The starting design is a nanobody set against a helical face of a DUF465 domain-containing protein from Microvirga.

Target: MPISKDVLPRTNCSRAPDEGMITEKDLKILWVSRTLTNIDFEYGKEVLNLERSNIEPEQKNDLKQQLLLNYRKQRAAYQALIESLRR

Starting nanobody, numbered sequentially: EVQLVESGGGVVQPGGSLRLSCAASGFTFLSYSMSWVRQAPGKGPEWVSSIAQFGGRTLYADSVKGRFTISRDNSKNTLYLQMNSLRPEDTALYYCARDFLLFFLALLGGGFEHSSQGTLVTVSS

Every structure and binding effect here is a computational prediction, not a measurement.

The binder's Ala52, Arg57 and Leu59 gather around target Phe41, while its Gln53 hydrogen-bonds to target Ser33 and Thr37. To one side, binder Tyr32 meets target Arg86; to the other, binder Trp47 rests on target Leu48. Binder Arg57 and Asp62 form salt bridges with target Glu42 and Arg52, respectively. Each trial modifies the baseline, the best design so far.

Problem 1. Which way does affinity move with serine 31 to threonine, isoleucine 51 to methionine and leucine 102 to isoleucine?

Solution. Sharply downward, by prediction. Binder Ser31 grazes target Leu30, Ser33 and Arg86, binder Ile51 grazes target Phe41, and binder Leu102 has no steady partner. The variant cannot be placed reliably, and this trial cannot apportion blame. The baseline stands.

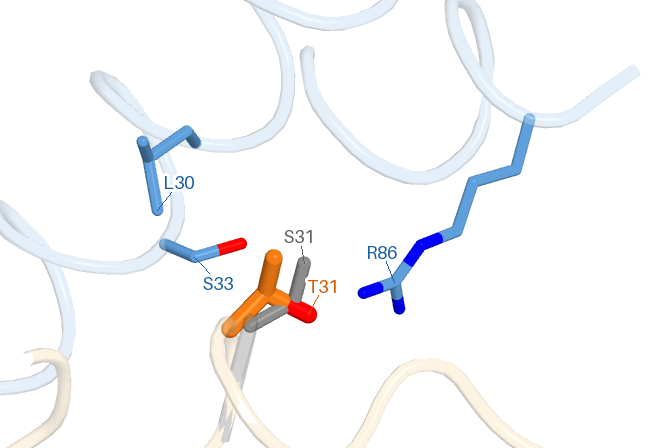
Serine 31 to threonine, overlaid on the baseline pose, with the old side chain gray, the new orange, and target Leu30, Ser33 and Arg86 blue. Only one of the repeated predictions is pictured each time, with dashes for its possible hydrogen bonds; the text goes by what most predictions agree on, which may be fewer bonds.

Problem 2. What would you expect alanine 52 to leucine to do to binding, if anything?

Solution. It is predicted to weaken it greatly. Alanine's methyl lies against target Phe41, whereas leucine yields no dependable pose and is discarded. There is probably room for only a small side chain.

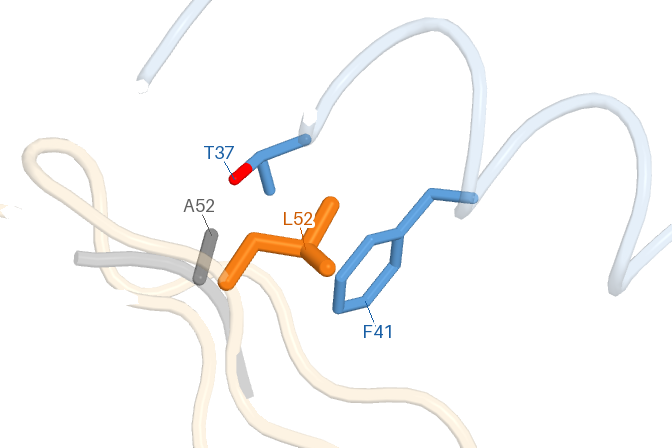
Alanine 52 to leucine, overlaid on the baseline pose beside target Thr37 and Phe41.

Problem 3. Does phenylalanine 54 to tryptophan impair binding?

Solution. No, predicted binding improves. Phenylalanine touches target Leu30; tryptophan instead lies along target Arg34, Thr37 and Asn38, where its broader, somewhat polar ring plausibly fits in this pose. Hydrogen bonds also appear from the binder's Ser31 backbone to target Arg86 and from binder Gln53 to target Ser33. This becomes the baseline.

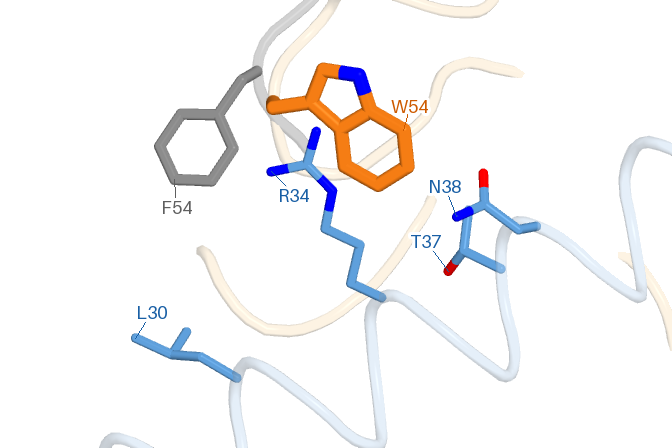
Phenylalanine 54 to tryptophan, with target Leu30, Arg34, Thr37 and Asn38.

Problem 4. How would you characterise the effect of isoleucine 51 to valine?

Solution. Very unfavourable: modelled binding suffers badly. Both residues only brush target Phe41, yet the binder shifts. Its Trp54 and Phe100 gain contact with target Leu30 and Phe41, but the newly acquired hydrogen bonds disappear, as does binder Tyr32's packing against target Arg86. Isoleucine, which stays, may brace the loop from within.

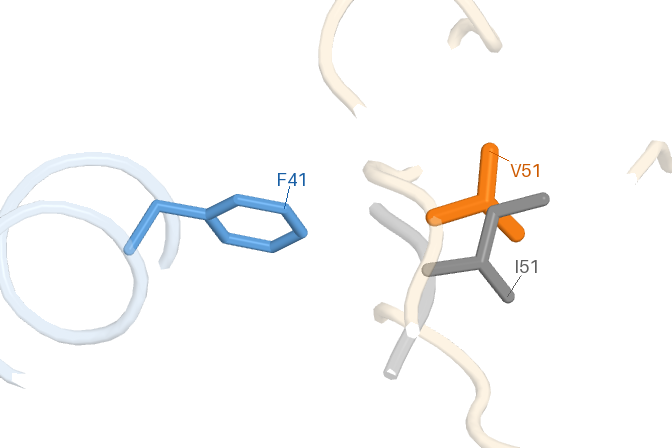
Isoleucine 51 to valine, with target Phe41.

Problem 5. Can threonine 58 to serine be made without losing binding?

Solution. Yes, binding is expected to hold about steady. Either residue merely skims target Phe41, suggesting that threonine's methyl matters little, although binder Trp54 loses contact with target Asn38. With no clear gain, the baseline is unchanged.

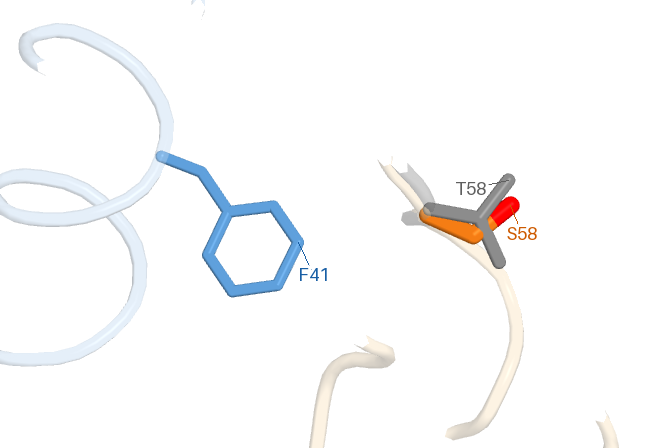
Threonine 58 to serine, with target Phe41.

Problem 6. Is tyrosine 32 to tryptophan expected to increase affinity?

Solution. No; a large decrease is expected. Tyrosine both leans on target Arg86 and hydrogen-bonds to it, while tryptophan leaves the pose uncertain. A bulkier ring without the hydroxyl probably cannot do both jobs, so tyrosine remains.

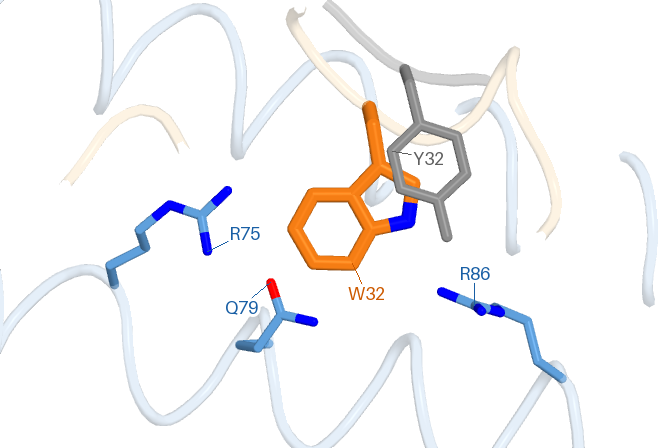
Tyrosine 32 to tryptophan, with target Arg75, Gln79 and Arg86.

Problem 7. Where does affinity go with serine 31 to arginine, tyrosine 32 to glycine and phenylalanine 100 to leucine?

Solution. Predicted affinity falls steeply. Binder Ser31 and Tyr32 both hydrogen-bond to target Arg86, while binder Phe100 lacks a consistent contact. The variant finds no reliable placement and is dropped. Removing tyrosine's ring and putting positive charge near the target's arginine are plausible causes, though neither is isolated.

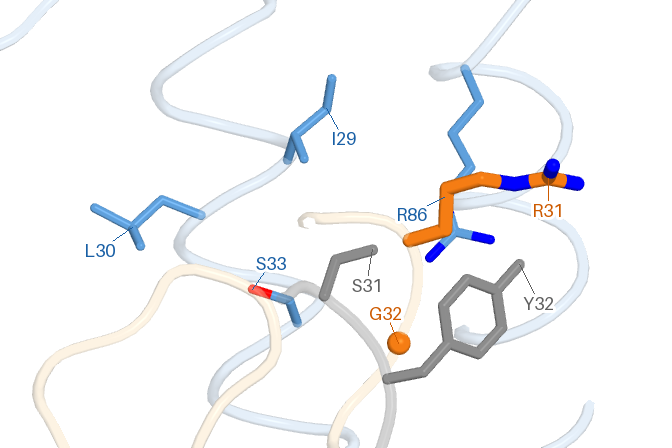
Serine 31 to arginine and tyrosine 32 to glycine, with target Ile29, Leu30, Ser33 and Arg86.

Problem 8. What should threonine 58 to leucine, leucine 59 to isoleucine and phenylalanine 100 to proline do to binding?

Solution. Weaken it severely, the prediction says. Binder Leu59 covers target Phe41, Gly44 and Lys45, while the other two positions offer little contact. No convincing pose survives. Isoleucine's earlier branching might fit the helix poorly, or proline might distort the third binding loop. None is kept.

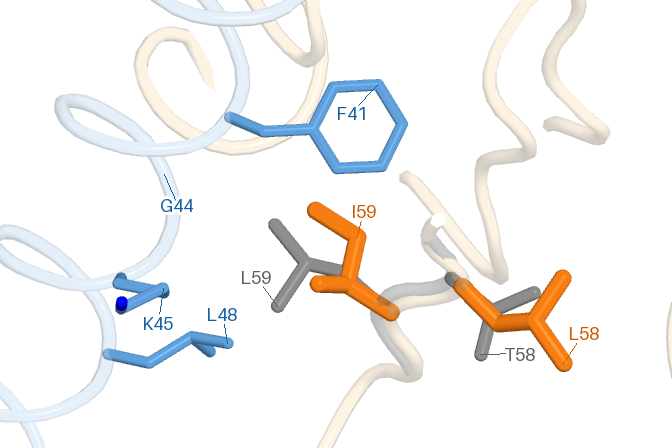
Leucine 59 to isoleucine and threonine 58 to leucine, overlaid on the baseline pose beside target Phe41, Gly44, Lys45 and Leu48.

Problem 9. Does leucine 101 to aspartate impair binding?

Solution. Yes, computed binding is heavily impaired. Leucine sits just within reach of target Asp40, so aspartate probably brings two negative charges together. The variant has no trustworthy pose and is set aside.

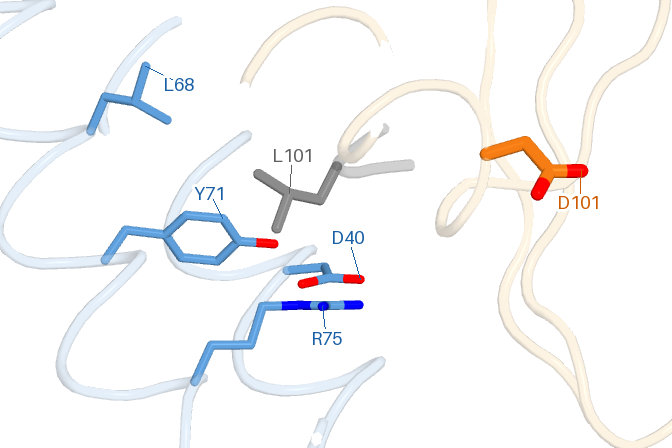
Leucine 101 to aspartate, overlaid on the baseline pose beside target Asp40, Leu68, Tyr71 and Arg75.

Problem 10. What is the effect of tyrosine 32 to alanine, serine 33 to threonine and arginine 57 to alanine?

Solution. Strongly unfavourable for predicted binding. Binder Ser33 makes only glancing contact, but binder Arg57 hydrogen-bonds to target Asn38, lies on target Phe41 and pairs with target Glu42. Alanine can replace neither that network nor tyrosine's hold on target Arg86, which may explain why no clear pose emerges. The baseline stands.

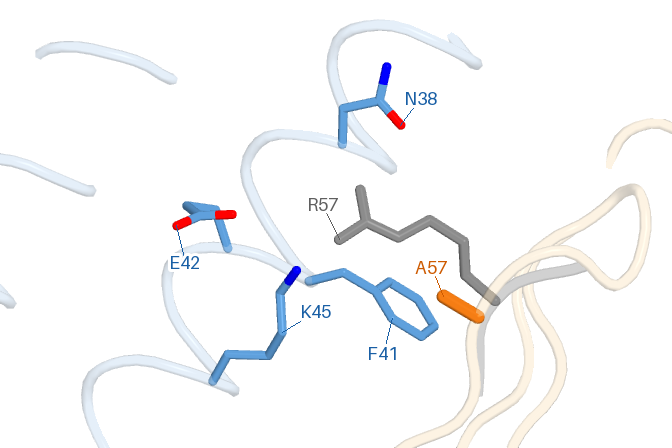
Arginine 57 to alanine, with target Asn38, Phe41, Glu42 and Lys45.

Problem 11. Can serine 31 to threonine be made alone without sacrificing binding?

Solution. No, a large drop is predicted. Serine hydrogen-bonds to target Ser33 and Arg86; with threonine, the binder cannot be positioned with confidence. The hydroxyl is preserved, so the contacts do not readily explain this. Perhaps the extra methyl is awkward in this particular arrangement. The baseline keeps serine.

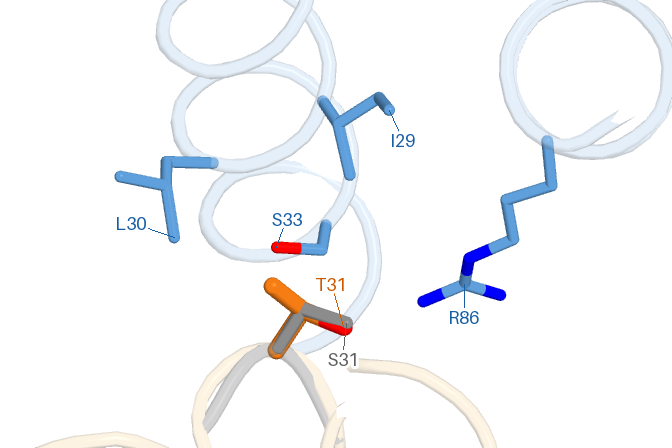
Serine 31 to threonine, overlaid on the baseline pose beside target Ile29, Leu30, Ser33 and Arg86.

Problem 12. Is phenylalanine 104 to tyrosine expected to raise affinity?

Solution. No; a steep decline is expected. Phenylalanine has no steady target contact here, yet adding a hydroxyl leaves the complex without a dependable pose. The contacts offer no explanation, and the substitution is rejected.

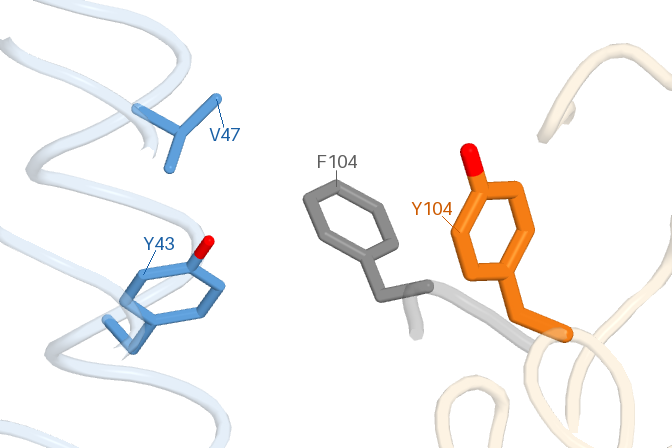
Phenylalanine 104 to tyrosine, overlaid on the baseline pose beside target Tyr43 and Val47.

Problem 13. Which way does affinity move with serine 33 to alanine, arginine 57 to asparagine, threonine 58 to arginine and leucine 59 to isoleucine?

Solution. Far downward, as modelled. All four positions border target Phe41, with binder Arg57 and Leu59 supplying the substantial contacts. Disturbing that cluster and losing the salt bridge to target Glu42 could account for the unresolved pose. Nothing carries forward.

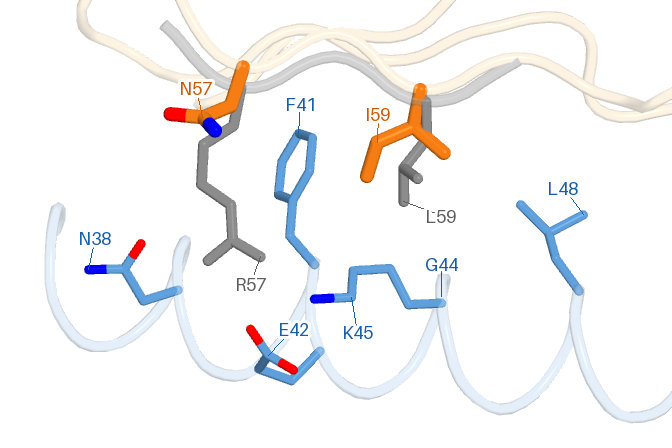
Arginine 57 to asparagine and leucine 59 to isoleucine, overlaid on the baseline pose beside target Asn38, Phe41, Glu42 and Lys45.

Problem 14. What would you expect from serine 31 to threonine, serine 33 to threonine, alanine 52 to serine and glycine 56 to aspartate?

Solution. Stronger binding is predicted, and this becomes the baseline. Binder Thr31 retains hydrogen bonds to target Arg86 and adds contact with target Ile29. Where serine only grazes, binder Thr33 hydrogen-bonds to target Thr37 and presses on target Phe41, a dual role suited to its hydroxyl and methyl. Binder Ser52, still small, stays against that ring, while binder Asp56, like glycine, has no regular partner.

The pose shifts, bringing binder Phe100, Leu102 and Phe103 onto target Phe41, Gly44 and Tyr43, while binder Leu30, Ser50 and Trp54 lose some packing. Binder Thr31 is harmful alone, so its effect appears to depend on its companions, and no single substitution earns the credit.

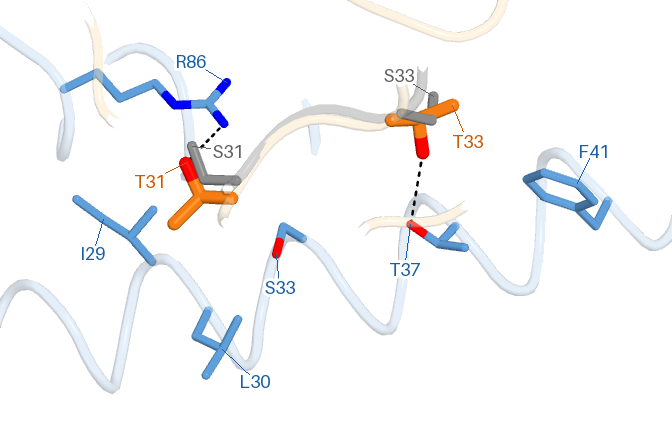
Serine 31 to threonine and serine 33 to threonine, with target Ile29, Leu30, Ser33, Thr37, Phe41 and Arg86.

Problem 15. Does changing the binder's leucine 30 to isoleucine impair binding?

Solution. Yes, predicted binding is impaired. Leucine lightly touches the target's own Leu30, whereas isoleucine makes no lasting contact. Branching nearer the backbone may reduce its reach, though so faint a contact is an incomplete explanation. Leucine stays.

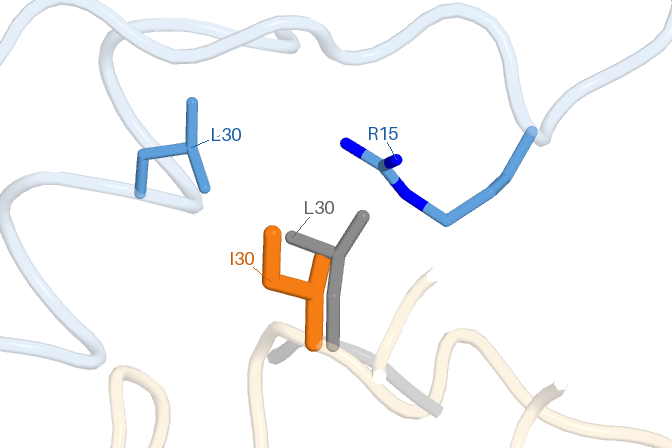
Binder leucine 30 to isoleucine, with target Arg15 and Leu30.

Problem 16. How would you characterise tryptophan 54 to phenylalanine, aspartate 56 to asparagine and phenylalanine 103 to alanine together?

Solution. Favourable: modelled binding improves, and all three are kept. Binder residue 54 leaves target Arg34 and returns to target Leu30, while residue 56 still has no steady partner. Binder Ala103 gives up phenylalanine's contacts with target Tyr43, Val47, Leu68 and Tyr71.

The binder shifts again, setting its Leu30 against target Ile22 and Leu30 and its Ser50 against target Phe41. Its Thr33 and Gln53 lose some interactions around target Ser33 and Thr37. Smaller side chains may allow better overall seating, but these mixed changes do not establish the cause.

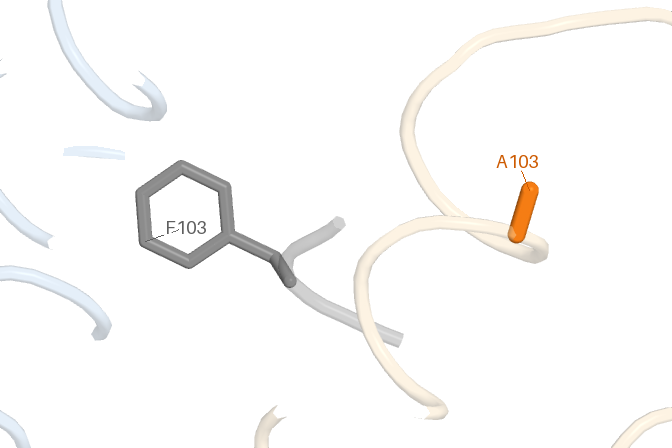
Phenylalanine 103 to alanine, with the old binder overlaid on the new pose and no target residue near enough to draw.

The best design overall comes from trial 16 and is predicted to bind far better than the start. It differs by Thr31, Thr33, Ser52, Asn56 and Ala103.

Final nanobody: EVQLVESGGGVVQPGGSLRLSCAASGFTFLTYTMSWVRQAPGKGPEWVSSISQFGNRTLYADSVKGRFTISRDNSKNTLYLQMNSLRPEDTALYYCARDFLLAFLALLGGGFEHSSQGTLVTVSS

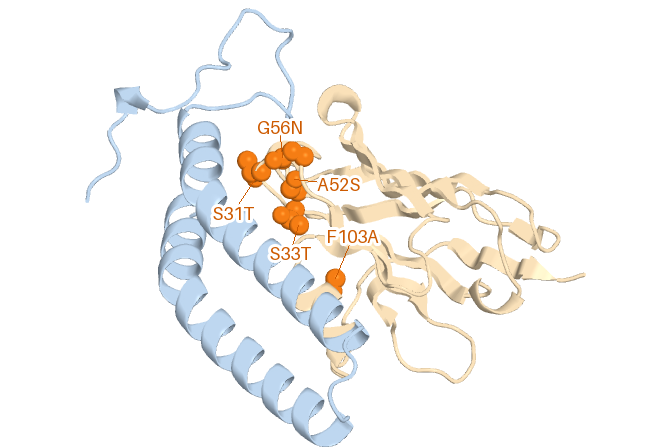
The final complex, with the target pale blue, the binder pale orange and side chains that differ from the start as orange spheres.

For this target, the predictions favour surrounding its Phe41 with small binder residues at 33, 50 and 52, flanked by leucine at 59 and an arginine at 57 that also reaches target Asn38 and Glu42. They favour hydrogen-bonding partners along the helices: binder Thr31 and Tyr32 for target Arg86, and binder Gln53 for target Ser33 and Thr37.

Hydrophobic side chains extend the interface, with binder Leu30 and Phe54 on target Leu30, binder Trp47 on target Leu48, binder Leu101 on target Tyr71, and binder Phe104 on target Tyr43 and Val47. Binder Asp62 supplies a countercharge for target Arg52.

The predictions disfavour bulk at binder position 52, an acid at 101, and replacing the binder's Leu30, Tyr32, Ile51 or Phe104 even with close relatives. They support threonine at 31 only alongside its companion substitutions.